Side-chain replacements in a nanobody against a Clostridioides difficile oxidoreductase

The starting design is a 126-residue nanobody that sits against a strand and a neighbouring helix of its target, an SDR family NAD(P)-dependent oxidoreductase from Clostridioides difficile (the sequence used may be one domain of it). All structures here are computed, and each verdict comes from a prediction of the interface, with no affinity ever measured.

Target sequence: MRKVALVVGGGRSLGEYLSKHLAKVGYNVAIADLNEDNAKKVAEEIKTEFGCKSVGYGCNAIDERQVISTVKAIENDFDRIDLLVYNAGVAVSNKLTDFGY

Starting nanobody: QVQLVESGGGLVQPGGSLRLSCAASGSLFSLSTMGWYRQAPGKQRELVAHIGLIGNTNYADSVKGRFTISRDNAKNTVYLQMNSLKPEDTAVYYCNERSLGVIINGRVIADGYESWGQGTQVTVSS

Predicted starting complex, target first:
Amino acid sequence: MRKVALVVGGGRSLGEYLSKHLAKVGYNVAIADLNEDNAKKVAEEIKTEFGCKSVGYGCNAIDERQVISTVKAIENDFDRIDLLVYNAGVAVSNKLTDFGY
Amino acid sequence: QVQLVESGGGLVQPGGSLRLSCAASGSLFSLSTMGWYRQAPGKQRELVAHIGLIGNTNYADSVKGRFTISRDNAKNTVYLQMNSLKPEDTAVYYCNERSLGVIINGRVIADGYESWGQGTQVTVSS
């Protein structure tokens, strides 16, 4: 069963890049972003480019109730969550270069 | 080092009940999806039930309505309440843990892992 990554802040900039990288290395990808349209766009691009499962969700990641609701939706859609990548509301750190970009 | 220890198996008559427990040690239990699988002689191991990080449950069709999975994060323990047991429920029952990996702003906070218990025998004798 293919592992599932949840990328918070995955609908834009660096989160989008990380989401596509995870799809490339073999994850199905759930994308959460404050901007639901951006999350859905990235998910469609992932499905097209990598042929894996991806779904976008609108979520305000500082709102615990929205986070819980989103995790429930993801578990219903994907049956599992194996990796959480949080990349929202923080400037790019030097550690990003450790992913081989 | 993660260790999962199952208990509560045994011999029971059809229609009876058993409660399985799985105690986890060395585990990031609250970050884990916990599950019960079973393997009957000559058959492949199959999913019985999962319980997710926030308590979402999923059951195999063959056990829905009869079995209940639950977890106690304070005790690092997952349970399987098995009611209305049938001979076809006879199997070795295994506890499974799938821990969530976590990366925050490019930093690995936790590695994901999967772990299995040794199994406990459940026998439902006609």

Numbering runs sequentially along each chain, without an antibody scheme. The nanobody's CDR3 lies along the target strand L83 to Y86, where binder G101, I103 and N105 make main-chain hydrogen bonds with target D82, L84 and Y86. Binder L100 rests on target I81 through L84, I103 on target L83 and V85, and I104 on target Y86. CDR2 covers the helix, with binder I54 against target I68, V71 and K72, and binder N56 hydrogen bonded to target E75. Binder R98 sits near the like-charged target R80. Each trial makes its replacements in the nanobody, on the running best, and is compared with that design.

1. I54→Y, in CDR2, is expected to help. The tyrosine lies on the same helix residues as the isoleucine did, target I68, V71 and K72, and binder I109 picks up a contact with target Y101. A broad ring may cover this largely nonpolar patch, including the hydrocarbon stem of the lysine, more fully than a branched chain can. The Y54 design becomes the running best.

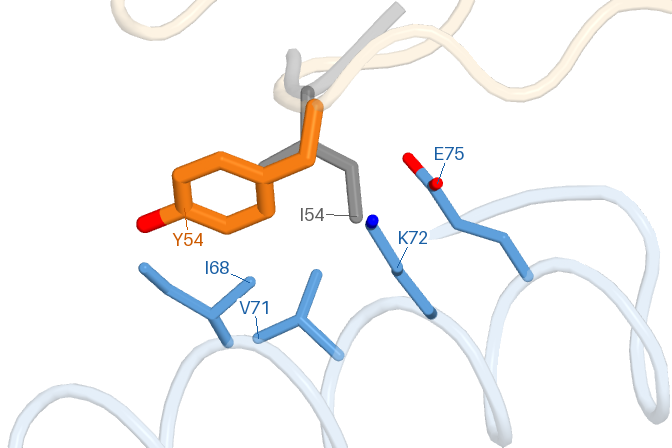
I54→Y beside target I68, V71, K72 and E75, with the old side chain in gray, the new one in orange and target residues in blue. Here and below, any dashes link polar atoms that lie close in one sampled model; the description keeps to bonds found in a majority of the models.

2. Together, L53→F and N56→Q in CDR2 and L100→I in CDR3 are expected to hurt. Binder position 53 keeps its main-chain hydrogen bond to target E75. N56 had been hydrogen bonding to target N76 and the backbone of K72, whereas the longer glutamine only leans on K72. Isoleucine at binder 100 still meets target I81, D82 and L83, but trades L84 for F99. The lost hydrogen bonds are a plausible cost, though the three replacements cannot be separated here. None is kept.

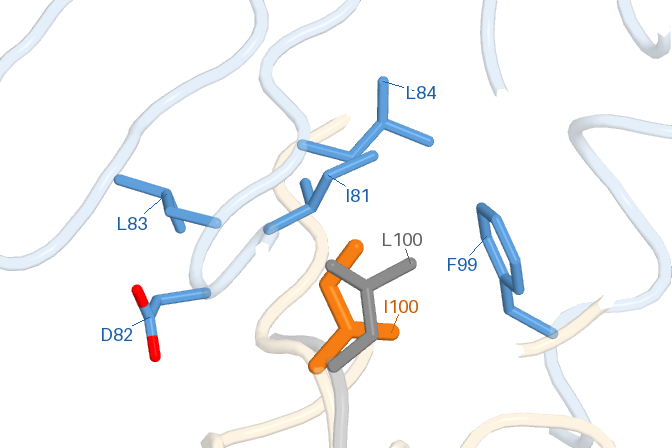
L100→I with target I81, D82, L83, L84 and F99.

3. I109→F, in CDR3, is expected to make little difference. Both side chains rest against target Y101, and the ring finds no additional partner. This contact seems to accept either an aliphatic or an aromatic group, and the running best keeps I109.

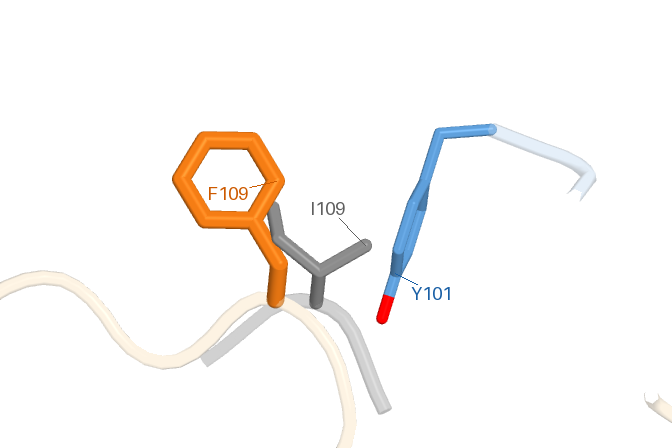
I109→F next to target Y101.

4. The combination of L53→V and Y54→F in CDR2 with I103→F in CDR3 is expected to hurt badly. The variant has no reliable placement on the target, so its contacts cannot be read. In the running best, binder L53 bonds through its backbone to target E75, Y54 covers the helix, and I103 touches target L83 while pairing with L84 and Y86. Both main contact regions are altered at once, and any of the replacements could be responsible. All are dropped.

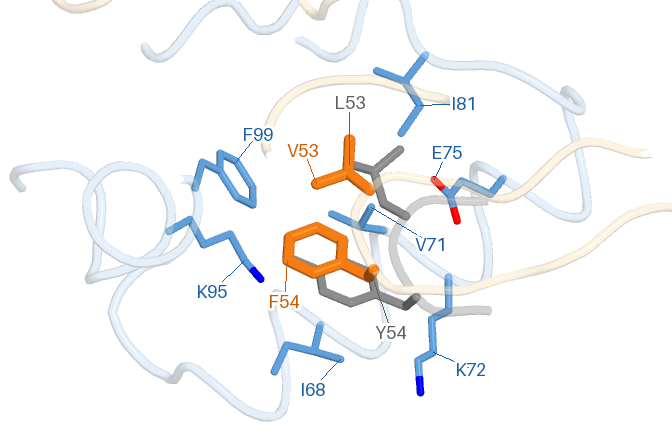
Y54→F and L53→V among target I68, V71, K72, E75, I81, K95 and F99.

5. With L53→K alone, the change is expected to hurt. The main-chain bond to target E75 disappears, the lysine lies against target G100, and the nanobody shifts. Binder Y54 leaves target K72 and bonds to the backbone of target D98, while binder N56 loses its bond to the K72 backbone. Binder V102 and A110 gain contacts with target Y101, apparently too little to repay the loosened hold on the helix. A positive charge near E75 may look attractive, but no salt bridge forms. L53 stays.

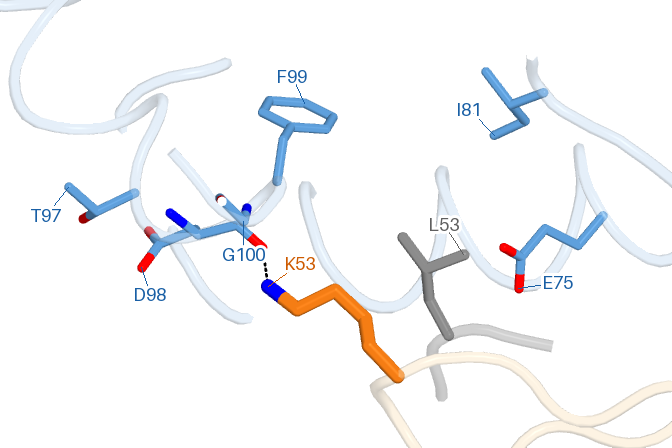
L53→K with target E75, I81 and the stretch from T97 to G100.

6. A large loss is expected from G52→N in CDR2 combined with R98→K and S99→D in CDR3. No dependable model of the complex emerges. Beforehand, binder G52 only grazes target E75, R98 lies against target R80, and S99 brushes target D82. Aspartate would put a negative charge near D82, and asparagine adds a side chain where glycine had none, but these are only possible explanations. The running best is unchanged.

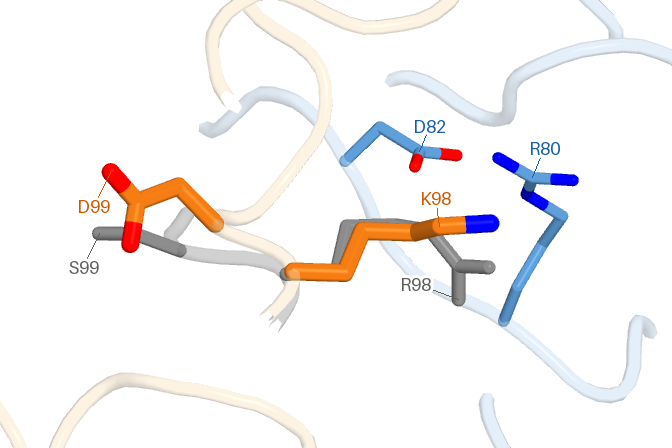
R98→K and S99→D near target R80 and D82, with the variant laid onto the earlier design's pose.

7. On its own, L100→F is expected to hurt severely. The leucine fits against target I81, D82, L83 and L84, while the phenylalanine variant cannot be placed with any certainty. Binder 100 directly precedes the strand-pairing G101, so a ring too bulky for the site could plausibly disturb the pairing as well. Leucine is retained.

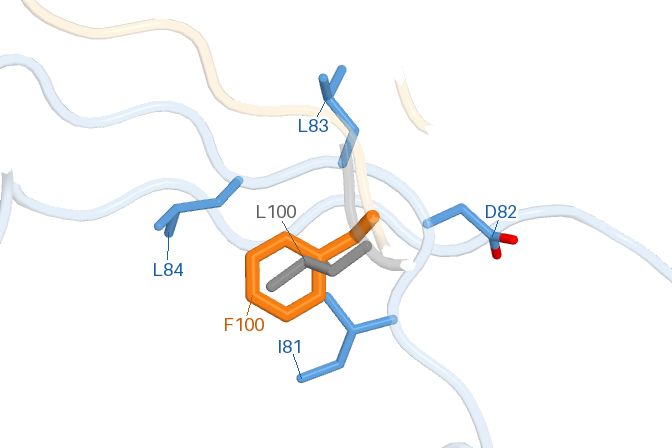
L100→F at target I81, D82, L83 and L84.

8. F29→P, in CDR1, is expected to help. The phenylalanine has no consistent target contact, and the proline only skims target G100 and Y101, so direct contact explains little. More happens elsewhere: binder L53 gains target V71, Y54 bonds to the backbone of target K95, and N105 reaches target N87. In exchange, binder Y54 and N56 give up their K72 contacts, and I109 leaves target Y101. Proline restricts the backbone and may shape CDR1 so that the other loops settle better. P29 joins Y54 in the running best.

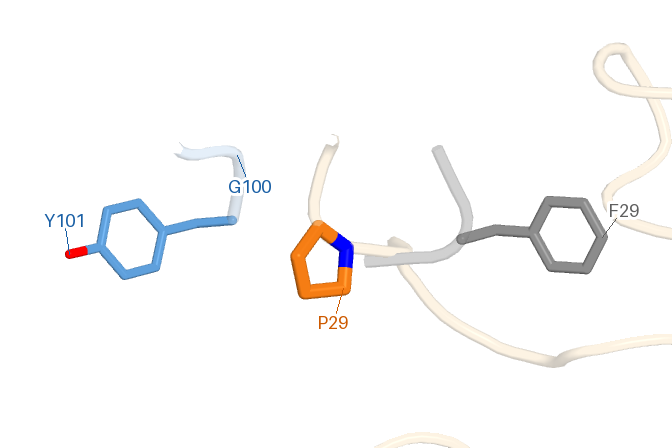
F29→P near target G100 and Y101, with the old binder laid onto the new pose.

9. No real change is expected from S30→D in CDR1. The serine hydrogen bonds to the backbone of target D98 and G100, whereas the aspartate makes only glancing contact with target F99 and G100. Binder I104 and I109 lose target F99, and A110 gains target Y101. The serine's bonds therefore seem dispensable, perhaps because water can satisfy the same groups. S30 remains.

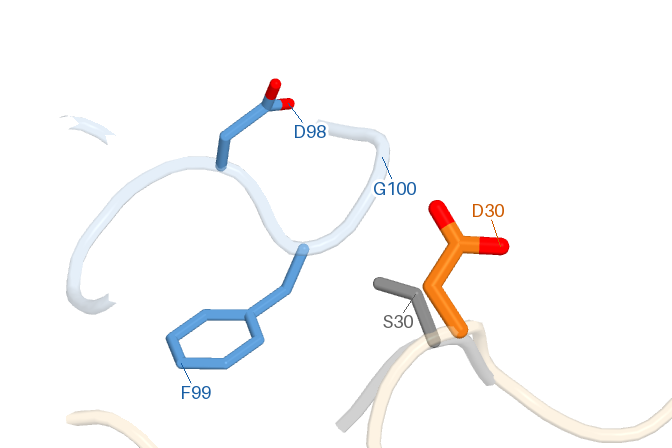
S30→D beside target D98, F99 and G100.

10. L100→V is expected to be roughly neutral. The shorter side chain holds target I81 and L83 but lets go of D82 and L84. Binder I104 and I109 also lose target F99, and N105 loses target N87. Since the outcome hardly moves, the nonpolar contact with I81 and L83 may be the part that matters most. The running best keeps leucine.

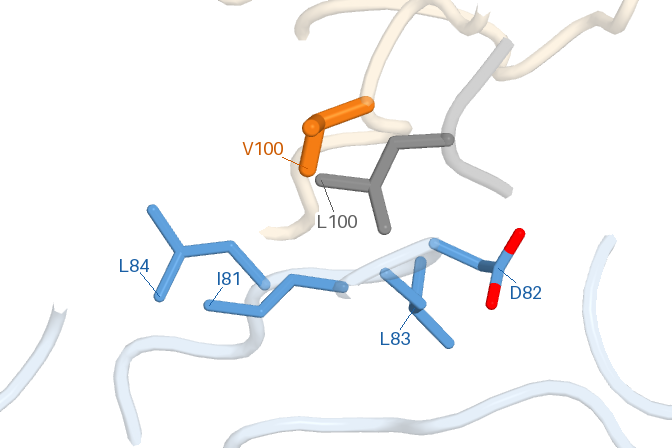
L100→V against target I81, D82, L83 and L84.

11. For I103→L, the expectation is neither help nor harm. The main-chain bonds to target L84 and Y86 survive, as does the contact with L83. Leucine adds target V85, and binder W116 touches target M1, without evident benefit. Strand pairing uses backbone atoms, which may be why a similar aliphatic side chain serves equally well. The replacement is not adopted.

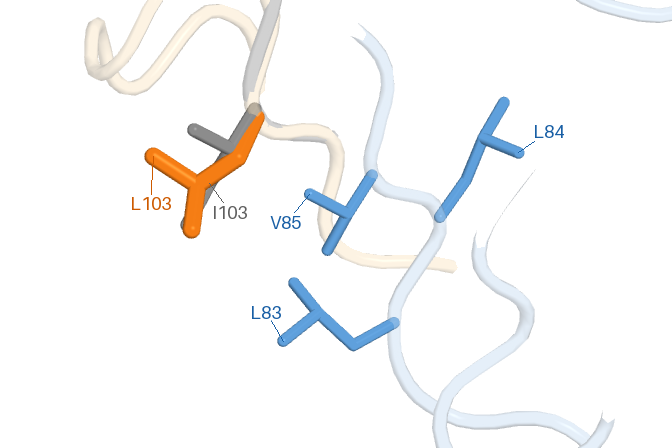
I103→L along target L83, L84 and V85.

12. L31→P in CDR1, H50→Y in CDR2 and L100→V in CDR3 are jointly expected to leave things about level. Proline keeps the leucine's contact with target F99 and adds target Y101. Tyrosine lies firmly against target E75 and D79, which the histidine hardly reached. Valine contacts target I81, L83 and F99, giving up D82 and L84. Meanwhile binder S30 loses its bond to target D98, and V102 and I104 lose target F99. Gains and losses may cancel, and nothing is carried forward.

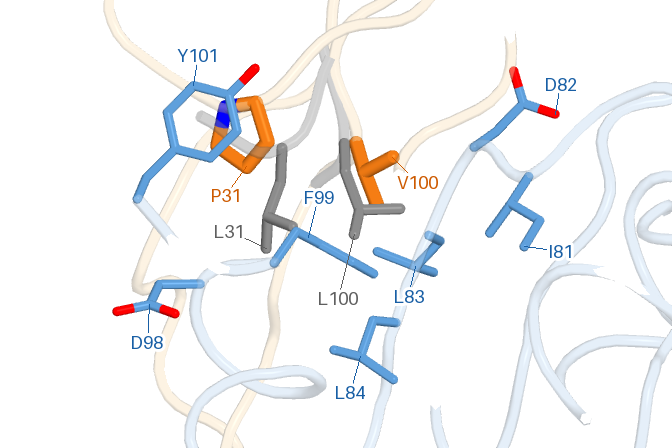
L100→V and L31→P with target I81 to L84, D98, F99 and Y101.

13. L100→F, now in the design carrying P29, is again expected to hurt a great deal. This time the contacts can be read: the ring touches target D82 and L84 but has left I81 and L83, the very residues that valine kept. Binder V102 loses target L84, and I104 and I109 lose target F99. This supports the inference that the ring does not fit where the smaller aliphatic chains do. L100 stays.

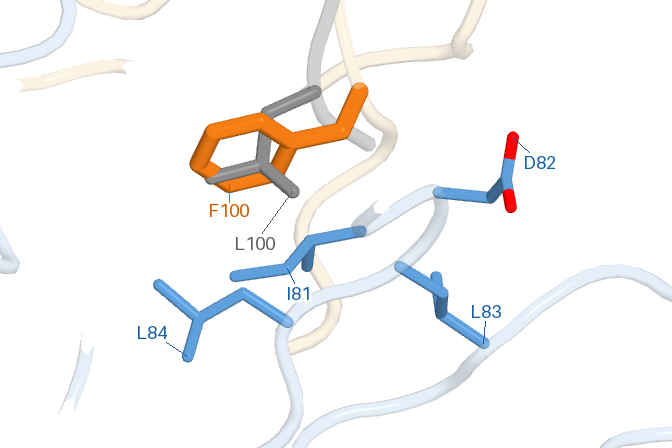
L100→F alongside target I81, D82, L83 and L84.

14. Y54→E in CDR2, with S99→V and L100→A in CDR3, is expected to do major damage. The tyrosine had covered target I68, V71 and K95 and bonded to the K95 backbone. Glutamate forms a salt bridge with K95 and touches I68 and K72, but loses V71. Valine gives up the serine's slight contact with target D82, and alanine reaches only target I81 and D82. The nanobody moves: binder L53 loses target V71 and E75, and R98 loses a salt bridge to target D82, although N56 gains a bond to target N76. The new polar contacts apparently cannot offset these losses, but the blame cannot be assigned to one replacement. All three are discarded.

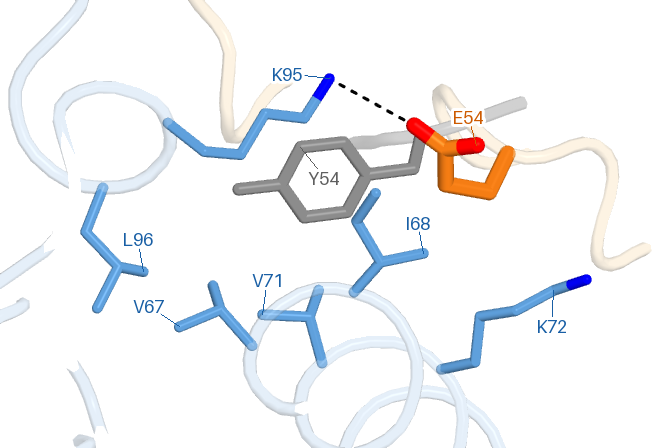
Y54→E among target V67, I68, V71, K72, K95 and L96.

15. L31→Y in CDR1, H50→Y in CDR2 and V108→P in CDR3 are expected to help as a set. Binder Y31 rests on target F99, as the leucine did. Y50 turns the histidine's marginal contact into a hydrogen bond with target E75 and close contact with E75, D79 and R80. Neither valine nor proline at binder 108 steadily touches the target, so any effect there is probably through loop shape. Binder L53 gains target I81, L100 gains F99 and I103 gains V85, while S30 loses target D98, I104 loses F99 and N105 loses N87. Y50 shows the clearest new contacts, yet it was also in the neutral trial 12, so the credit belongs to the set. All three enter the running best.

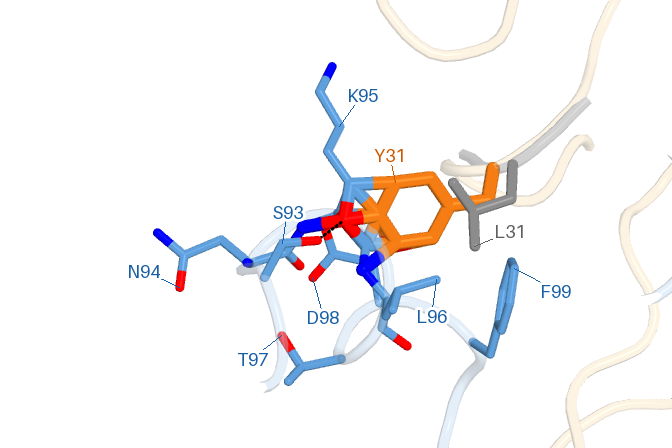
L31→Y beside the target stretch from S93 to F99.

16. L53→F, this time by itself, is expected to hurt. Like leucine, it contacts target I81 and keeps the main-chain bond to target E75, so its own contacts do not explain the result. Elsewhere, binder Y50 loses target R80, I103 loses target V85, and I109 loses target Y101. The larger ring may nudge these residues out of place. Leucine is kept.

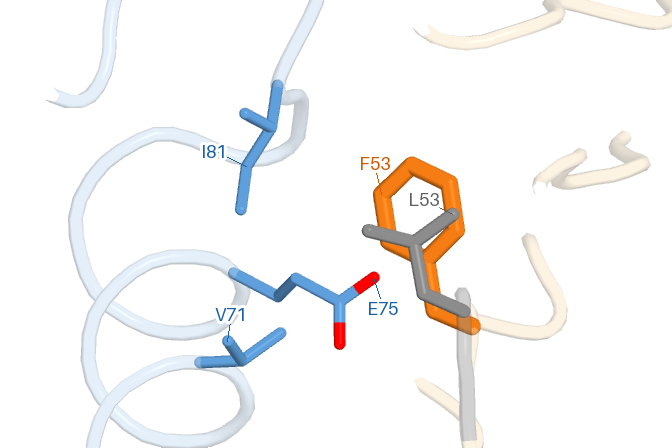
L53→F near target V71, E75 and I81.

The overall best is the design from trial 15, carrying F29→P, L31→Y, H50→Y, I54→Y and V108→P. Its interface is modelled with confidence and is predicted to be far better than that of the starting design.

Final nanobody: QVQLVESGGGLVQPGGSLRLSCAASGSLPSYSTMGWYRQAPGKQRELVAYIGLYGNTNYADSVKGRFTISRDNAKNTVYLQMNSLKPEDTAVYYCNERSLGVIINGRPIADGYESWGQGTQVTVSS

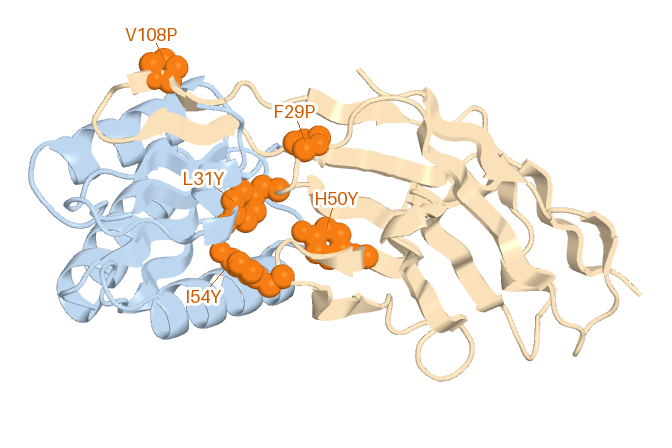
The whole final complex, with the target in pale blue, the binder in pale orange and the side chains that differ from the start as orange spheres.

The predictions favor a binder that pairs with the target's strand while covering the adjacent helix. Binder G101, I103 and N105 supply the main-chain bonds to target D82, L84 and Y86, with isoleucine or leucine at 103 and nonpolar support from V102 and I104. Binder 100 needs a medium aliphatic side chain on target I81 and L83, and either leucine or valine serves. In CDR2, the models prefer leucine at 53, tyrosine at 54 over target I68, V71 and K95, and the original N56, which bonds to target E75. Binder R98 and E114 form salt bridges with target D82 and R80 respectively, though neither was tested alone. Proline is favored at binder 29, and Y31, Y50 and P108 are favored as a group.

The clearest things to avoid are phenylalanine at binder 100 and phenylalanine or lysine at binder 53. Glutamate at 54, alanine at 100, aspartate at 99 and phenylalanine at 103 deserve caution, although each appears only within a combination predicted to do very poorly.